A nanobody against an HxlR family transcriptional regulator

The starting design was a 115-residue nanobody set against a helical surface and neighbouring loops of an HxlR family transcriptional regulator from Flavobacteriaceae. All structures and changes in binding described here were predicted, and none was measured. Numbering runs sequentially along each chain rather than by an antibody scheme.

Target sequence: MSLIGTKWKPLILFHLLEGGLRSGVLQKKILGISNKMFTQTVRELEKDGLITRTVFPVVPPKVEYRLSPRGKSLEAILRSLDKWGLEDCKK

Starting nanobody: EVQLVESGGGLVQTGDSLRLSCAASGSSSRFYIMAWFRQAPGKQRELVARVERDGDTGYADFAKVRFTISRDTAKQTVYLQMSSLRPEDTAVYYCAVQLFPRTYWGQGTQVTVSS

Structure prediction before any mutation:
């Protein structure tokens, strides 16, 4: 597994906890990620079985990502990382 | 709350060098990403450079040769060394950090490059 893909994966998964997001919207949640790195990371997450990709047959094509059930099982871990970061900022 | 303080901006001449600094407070070395963006009048804010927690860096095409991003983890500070400055580099430069999952932005520092 690529080290680059690993550092982006928690951010993508976190932002999908509240529901599916359009590809462009999801990408914008990650500070400074390139199109190449974003595409690689979502492909890896899909291969890992953590997200699903839906292509709607419209012009232009609409692409949406959503957590799979296995991806949703990481919710407690992802929210603990968020909570831990918030407590650190309060000091 | 994370607070970001940019410094080092100013008025310089074409060809000069300038070093921007951004000090982060209220957090540890847990930032996933620290980055510089810039925004010229009437244009969209654009990435200049980023540095990741593991030290990996990324640059916009216009910055690859002339600019260097670095960080001092102990001081929670990110730097942007700008060389061979051009009038086209005139912009407000913004520091940004991502502390999972949130992004924090500085207030910006003006860089003006005269011909």
């Amino acid at each position: 597994m690529s080290l680059i893909g690993t550092k982006w994966k928690p951010l993508i998964l976190f932002h999908l906890l509240e529901g599916g997001l359009r590809s462009g919207v999801l990408q914008k949640k990650i500070l400074g990620i390139s199109n190449k790195m974003f595409t690689q990371t979502v492909r890896e997450l899909e291969k890992d079985g953590l997200i699903t990709r839906t292509v709607f047959p419209v012009v232009p094509p609409k692409v949406e990502y959503r957590l799979s059930p296995r991806g949703k099982s990481l919710e407690a871990i992802l929210r603990s990382l968020d909570k831990w970061g918030l407590e650190d900022c309060k000091k | 709350e994370v607070q970001l303080v940019e410094s080092g901006g100013g008025l310089v001449q074409t060809g000069d060098s300038l070093r921007l600094s951004c000090a982060a407070s209220g957090s540890s070395s847990r930032f996933y990403i620290m980055a510089w963006f810039r925004q010229a009048p009437g244009k969209q804010r654009e990435l200049v450079a980023r540095v990741e927690r593991d030290g990996d860096t990324g640059y916009a095409d216009f910055a690859k040769v002339r600019f260097t991003i670095s960080r001092d983890t102990a001081k929670q500070t990110v730097y942007l060394q700008m060389s061979s400055l051009r009038p086209e580099d005139t912009a407000v430069y913004y520091c940004a950090v991502q502390l999972f999952p949130r992004t924090y932005w500085g207030q910006g520092t003006q860089v003006t490059v005269s011909s």

In CDR3, Phe100 lay against target Pro10, Leu11, Phe14, Leu81 and Asp82, Pro101 touched target Phe14, and Arg102 formed a salt bridge with target Asp82. Ile33, Ala35, Phe37, Ala96, Gln98, Thr103 and Trp105 gathered around the target's loop residue Leu31. In CDR2, Glu52 and Asp54 paired with target Lys7, while Ser28 in CDR1 hydrogen-bonded to target Asp88. Residues belong to the nanobody unless marked as the target's, and each candidate was compared with the parent sequence, the best design up to that point.

The first candidate, p.Ser27Lys/p.Glu52Asp/p.Tyr104Phe, left predicted binding about the same, so the parent stayed. The shorter Asp52 kept the salt bridge to target Lys7 but gave up contact with target Trp8. Lys27 reached target Lys91, and position 104 made no lasting contact as either residue.

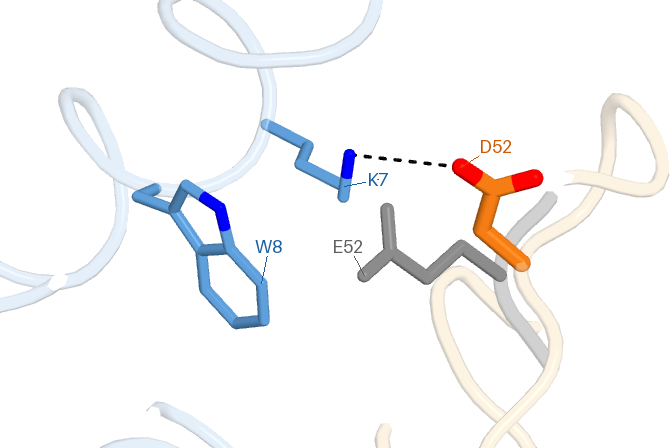
The p.Glu52Asp substitution beside target Lys7 and Trp8, with the old side chain gray, the new one orange and target residues blue. Here and below, any dashes link polar atoms that lie close in one sampled model; the text goes by what most predictions agree on, which may be fewer bonds.

With p.Ile33Thr/p.Arg50Tyr/p.Tyr104Arg, computed binding went down. Ile33 had packed against target Trp8 and Leu31, and Arg50 against target Gly32. A polar threonine and a rigid tyrosine may have suited that loop poorly, but the candidate could not be placed reliably, so its new contacts were unknown.

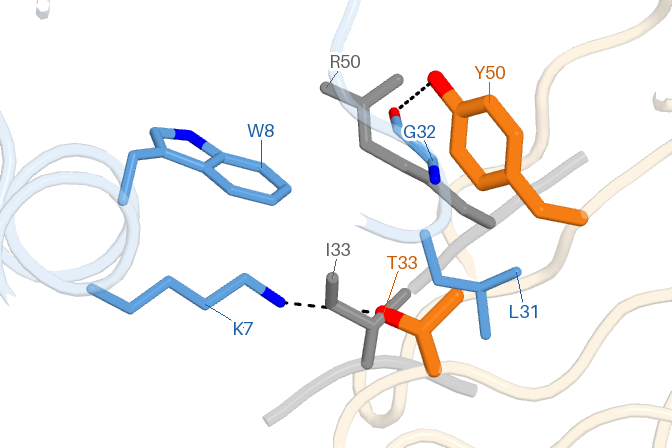
The p.Ile33Thr/p.Arg50Tyr substitutions with target Lys7, Trp8, Leu31 and Gly32.

The combination p.Arg30Thr/p.Glu52Asp/p.Gln98Leu was predicted to diminish binding, and its position on the target was uncertain. Arg30 had no steady partner, and Asp52 had already been tolerated. That cast suspicion on Leu98, whose side chain could not reproduce glutamine's hydrogen bonding to the backbone of target Lys29 and Leu31.

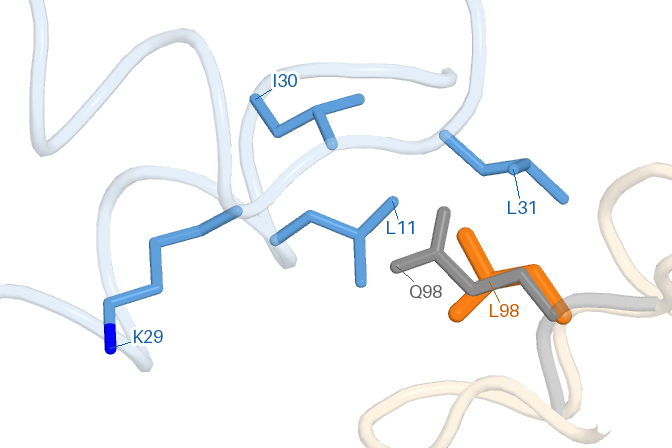
The p.Gln98Leu substitution, overlaid on the parent's pose, with target Leu11, Lys29, Ile30 and Leu31.

For p.Glu52Tyr/p.Ala96Phe/p.Pro101Lys, the modelled interface deteriorated. Tyrosine removed a charge that had paired with target Lys7, phenylalanine added bulk beside target Leu31, and lysine replaced the proline resting on target Phe14 and Asp82. No dependable pose emerged to distinguish these possible causes.

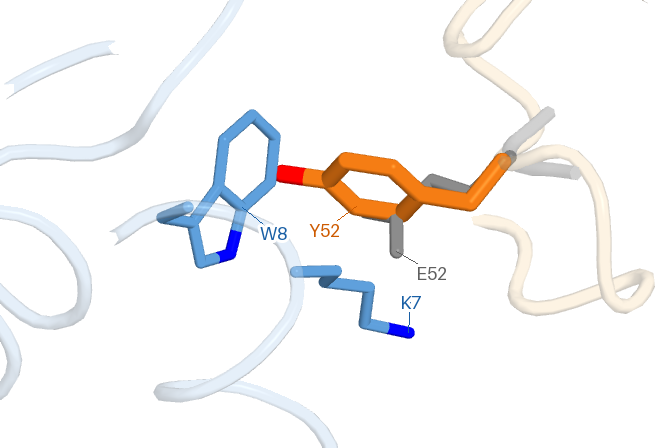
The p.Glu52Tyr substitution, superimposed on the parent's pose, near target Lys7 and Trp8.

Predicted binding was weaker with p.Arg30Phe/p.Ile33Leu/p.Arg102Pro. Proline could not keep Arg102's salt bridge to target Asp82 and might have bent CDR3, while leucine reshaped a side chain that had touched target Trp8 and Leu31. The docking was too uncertain to confirm either idea.

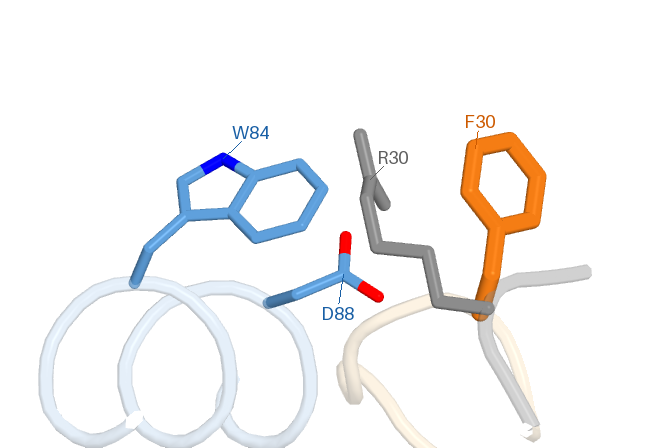
The p.Arg30Phe substitution, laid onto the parent's pose, with target Trp84 and Asp88.

Next, p.Ile33Ala/p.Glu52Asp/p.Arg53Leu was predicted to boost binding and became the parent sequence. Ala33 only grazed target Leu31 and Gly32, Asp52 held the salt bridge to target Lys7, and Leu53 brushed that lysine. Arg50 gained contact with target Ser34, although Leu47 and Leu99 lost their contacts and Gln98 lost its bond to target Lys29. The contacts alone did not explain the gain; removing a positive charge near the lysine may have helped.

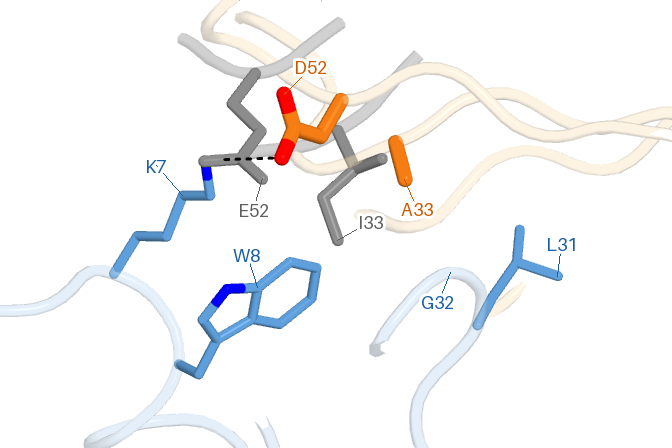
The p.Glu52Asp/p.Ile33Ala substitutions with target Lys7, Trp8, Leu31 and Gly32.

Computed binding fell sharply with p.Ser28Arg/p.Tyr32His/p.Phe100Met, which had no trustworthy pose. Ser28 had hydrogen-bonded to target Asp88, Tyr32 had lain against target Lys7 and Leu11, and Phe100 had covered the hydrophobic patch around target Phe14. Flexible methionine may have filled that patch less well, though any of the three could have been responsible.

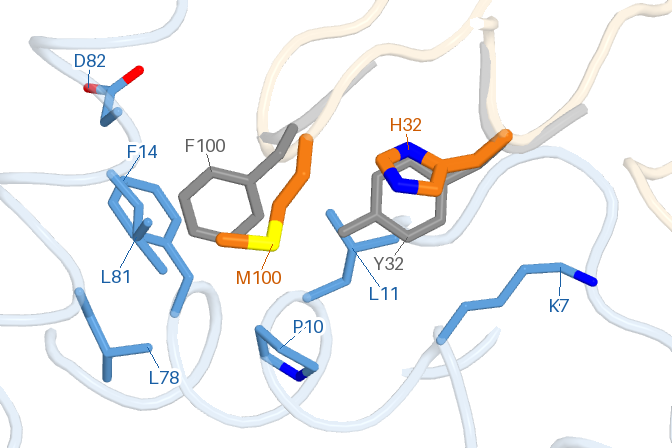
The p.Phe100Met/p.Tyr32His substitutions with target Lys7, Pro10, Leu11, Phe14, Leu78, Leu81 and Asp82.

The pair p.Gly26Glu/p.Ser29Asn left the modelled interface about as good as before and was not kept. Glu26 brought a like charge close to target Asp88, and the backbone hydrogen bonds from positions 28 and 29 to that aspartate disappeared. This edge of CDR1 seemed fairly forgiving.

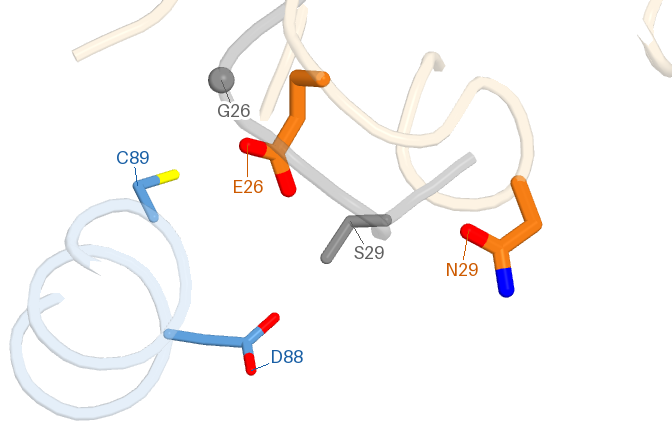
The p.Gly26Glu/p.Ser29Asn substitutions near target Asp88 and Cys89, with the parent overlaid on the new pose.

With p.Tyr32Ser/p.Leu53Arg/p.Thr103Ala, predicted binding was much weaker, and the arrangement of the complex was unresolved. Serine removed the ring that had packed against target Lys7 and Leu11, arginine returned a positive charge near that lysine, and alanine trimmed a side chain touching target Leu31. Their separate effects could not be told apart.

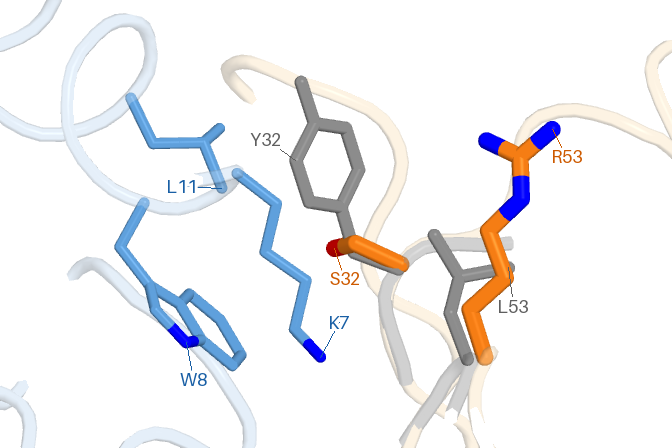
The p.Tyr32Ser/p.Leu53Arg substitutions, placed on the parent's pose, with target Lys7, Trp8 and Leu11.

The modelled interface deteriorated greatly with p.Ser28Arg/p.Gln98Val, and no convincing placement was found. Ser28 had bonded to target Asp88, while Gln98 had packed on target Leu11 and Leu31 and bonded to the latter's backbone. A second hydrophobic replacement suggested that the glutamine's amide mattered, but Arg28 had also appeared in an earlier loss.

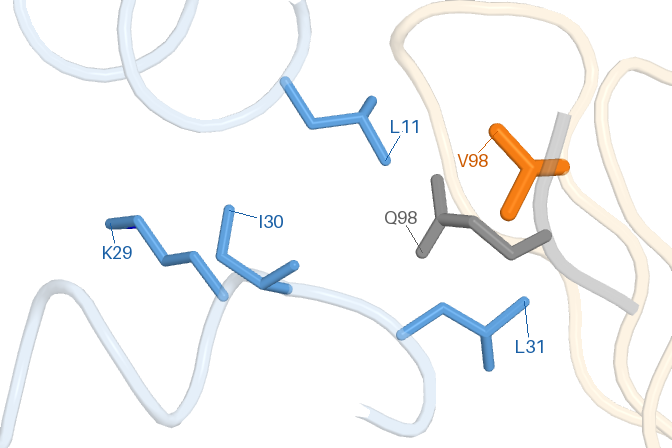
The p.Gln98Val substitution with target Leu11, Lys29, Ile30 and Leu31.

The candidate p.Arg50Glu/p.Pro101Gln was predicted to diminish binding severely. Arg50 had lain along target Gly32 and Ser34, bonding to the glycine's backbone, and Pro101 had met target Phe14, His15 and Asp82. Glutamate lacked arginine's hydrogen-bond donors and glutamine lacked proline's rigidity, both plausible explanations in the absence of a reliable pose.

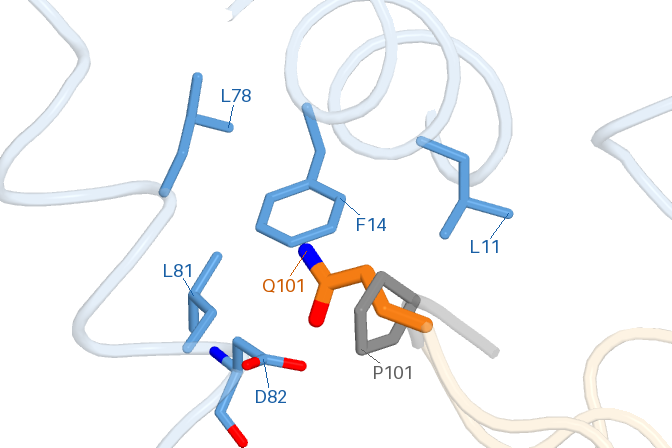
The p.Pro101Gln substitution with target Leu11, Phe14, Leu78, Leu81 and Asp82.

Computed binding went up with p.Leu53Ser/p.Thr103Ala, and both were carried forward. Ser53 hydrogen-bonded to target Lys7, which leucine had only brushed. Ala103 still packed on target Leu31, Trp105 regained contact with it, and Ala33 settled against target Gly32. A small polar residue probably suited the lysine better, and the earlier loss involving Ala103 now looked more likely to have come from Ser32 or Arg53.

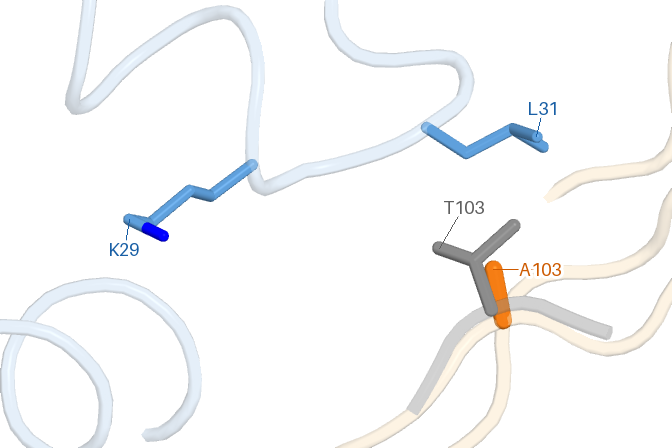
The p.Thr103Ala substitution beside target Lys29 and Leu31.

For p.Ser27Asn/p.Asp52Ile/p.Phe100Leu, predicted binding was far weaker and the pose doubtful. Ser27 and Asp52 had made only glancing contacts in this parent, whereas Phe100 had reached across target Pro10, Leu11, Phe14, Leu78, Leu81 and Asp82. Losing the aromatic ring was a likely cause, though isoleucine also removed an acid near target Lys7.

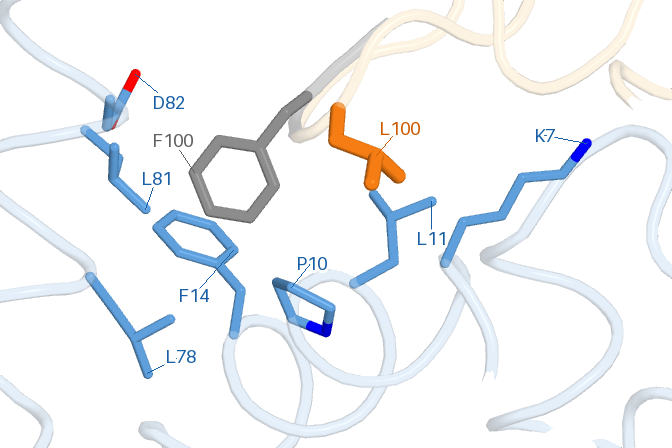
The p.Phe100Leu substitution, overlaid on the parent's pose, with target Lys7, Pro10, Leu11, Phe14, Leu78, Leu81 and Asp82.

With p.Ser28Lys/p.Arg50Lys/p.Pro101Val, computed binding went down steeply, leaving no credible pose. Lys50 preserved the charge that had lain by target Gly32, and Val101 the hydrophobic character beside target Phe14. Shape may therefore have mattered at those sites, or the long Lys28 may have been unable to replace serine's bond to target Asp88.

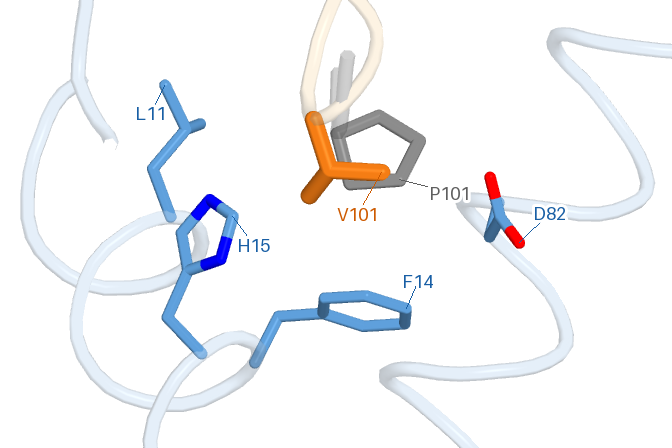
The p.Pro101Val substitution with target Leu11, Phe14, His15 and Asp82.

The modelled interface deteriorated markedly with p.Asp52Tyr/p.Ser53Asp. Tyr52 packed on target Trp8 and Asp53 formed a salt bridge with target Lys7, but Asp54 lost its own bridge to that lysine and Ala33 left target Gly32. The new contacts apparently came at the expense of a better arrangement, perhaps because tyrosine was too bulky.

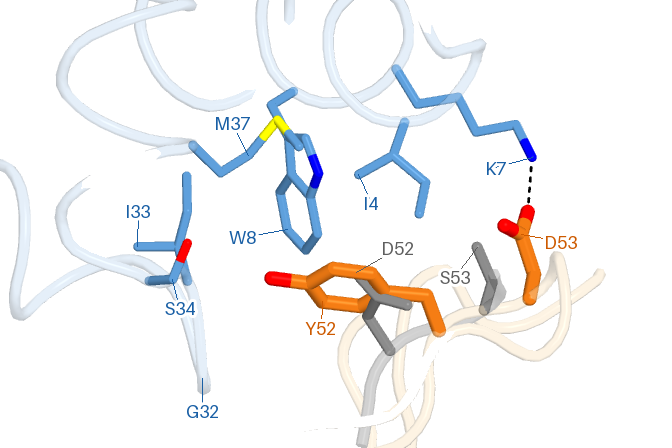
The p.Asp52Tyr/p.Ser53Asp substitutions with target Ile4, Lys7, Trp8, Gly32, Ile33, Ser34 and Met37.

The pair p.Tyr32Ile/p.Asp54Trp was predicted to diminish binding. Ile32 still packed on target Lys7, Trp8 and Leu11 but lacked tyrosine's hydrogen bond to the lysine's backbone. Trp54 exchanged a salt bridge with that lysine for contact with target Ile4. Hydrophobic packing seemed not to repay the lost polar interactions.

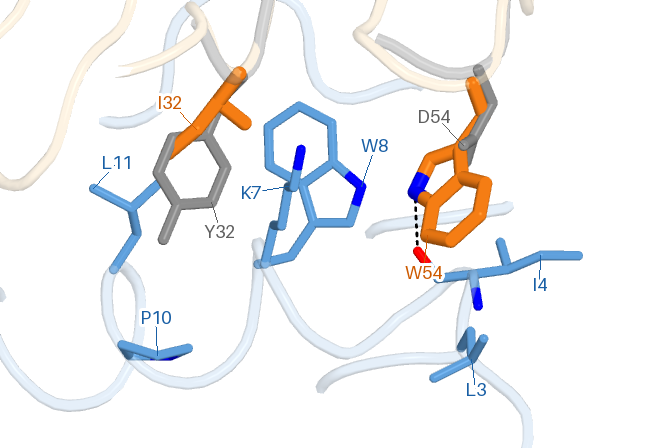
The p.Tyr32Ile/p.Asp54Trp substitutions with target Leu3, Ile4, Lys7, Trp8, Pro10 and Leu11.

Predicted binding was stronger with p.Gly26Tyr/p.Ser29Arg/p.Ala96Gly, and all three were kept. Arg29 packed against target Gly85 and Cys89, where serine had only skimmed the helix, and its charge may have suited this acidic region. Tyr26 found no steady partner, and Val2 lost contact with target Cys89. Gly96 drew back from target Leu31 while Gln98 gained contact with target Ile30, possibly because the loop had more room.

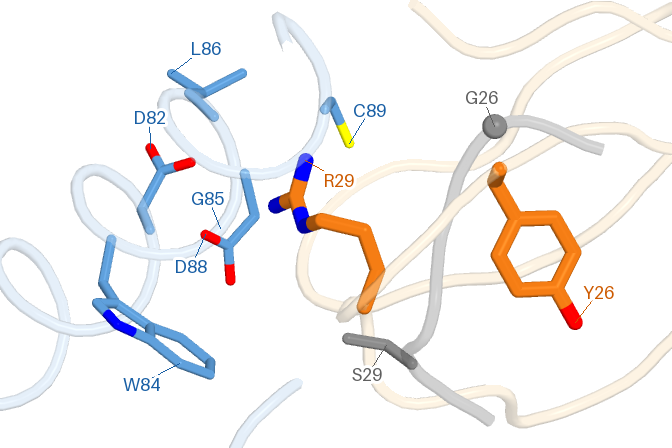
The p.Ser29Arg/p.Gly26Tyr substitutions with target Asp82, Trp84, Gly85, Leu86, Asp88 and Cys89.

That candidate was the best overall, with a confidently modelled interface and far stronger predicted binding than the start. It carried p.Gly26Tyr/p.Ser29Arg/p.Ile33Ala/p.Glu52Asp/p.Arg53Ser/p.Ala96Gly/p.Thr103Ala.

Final nanobody: EVQLVESGGGLVQTGDSLRLSCAASYSSRRFYAMAWFRQAPGKQRELVARVDSDGDTGYADFAKVRFTISRDTAKQTVYLQMSSLRPEDTAVYYCGVQLFPRAYWGQGTQVTVSS

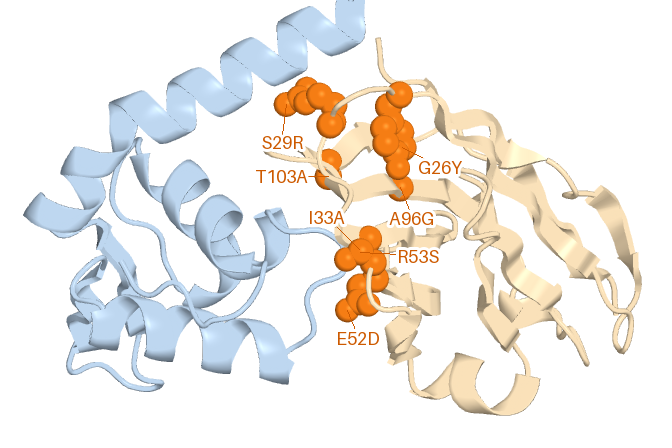
The final complex, with the target pale blue, the nanobody pale orange and side chains that differ from the start as orange spheres.

Since substitutions always came in groups, the preferences at single positions remained inferences. The predictions favored aromatic Phe100 on the patch formed by target Pro10, Leu11, Phe14 and Leu81, with rigid Pro101 beside it and Arg102 paired with target Asp82. Around target Leu31 and Gly32, they favored small residues at 33, 96 and 103, packing from Ala35, Phe37 and Trp105, the amide of Gln98 and the long reach of Arg50. Target Lys7 was best served by Asp52, Ser53 and Asp54, with Tyr32 bonding to its backbone, and the helix around target Asp88 by Ser28 and Arg29. The changes to avoid, on these predictions, were long basic residues at 28, bulky or hydrophobic replacements for the CDR2 acids, hydrophobic replacements for Gln98, and loss of the rings at 32, 100 and 101.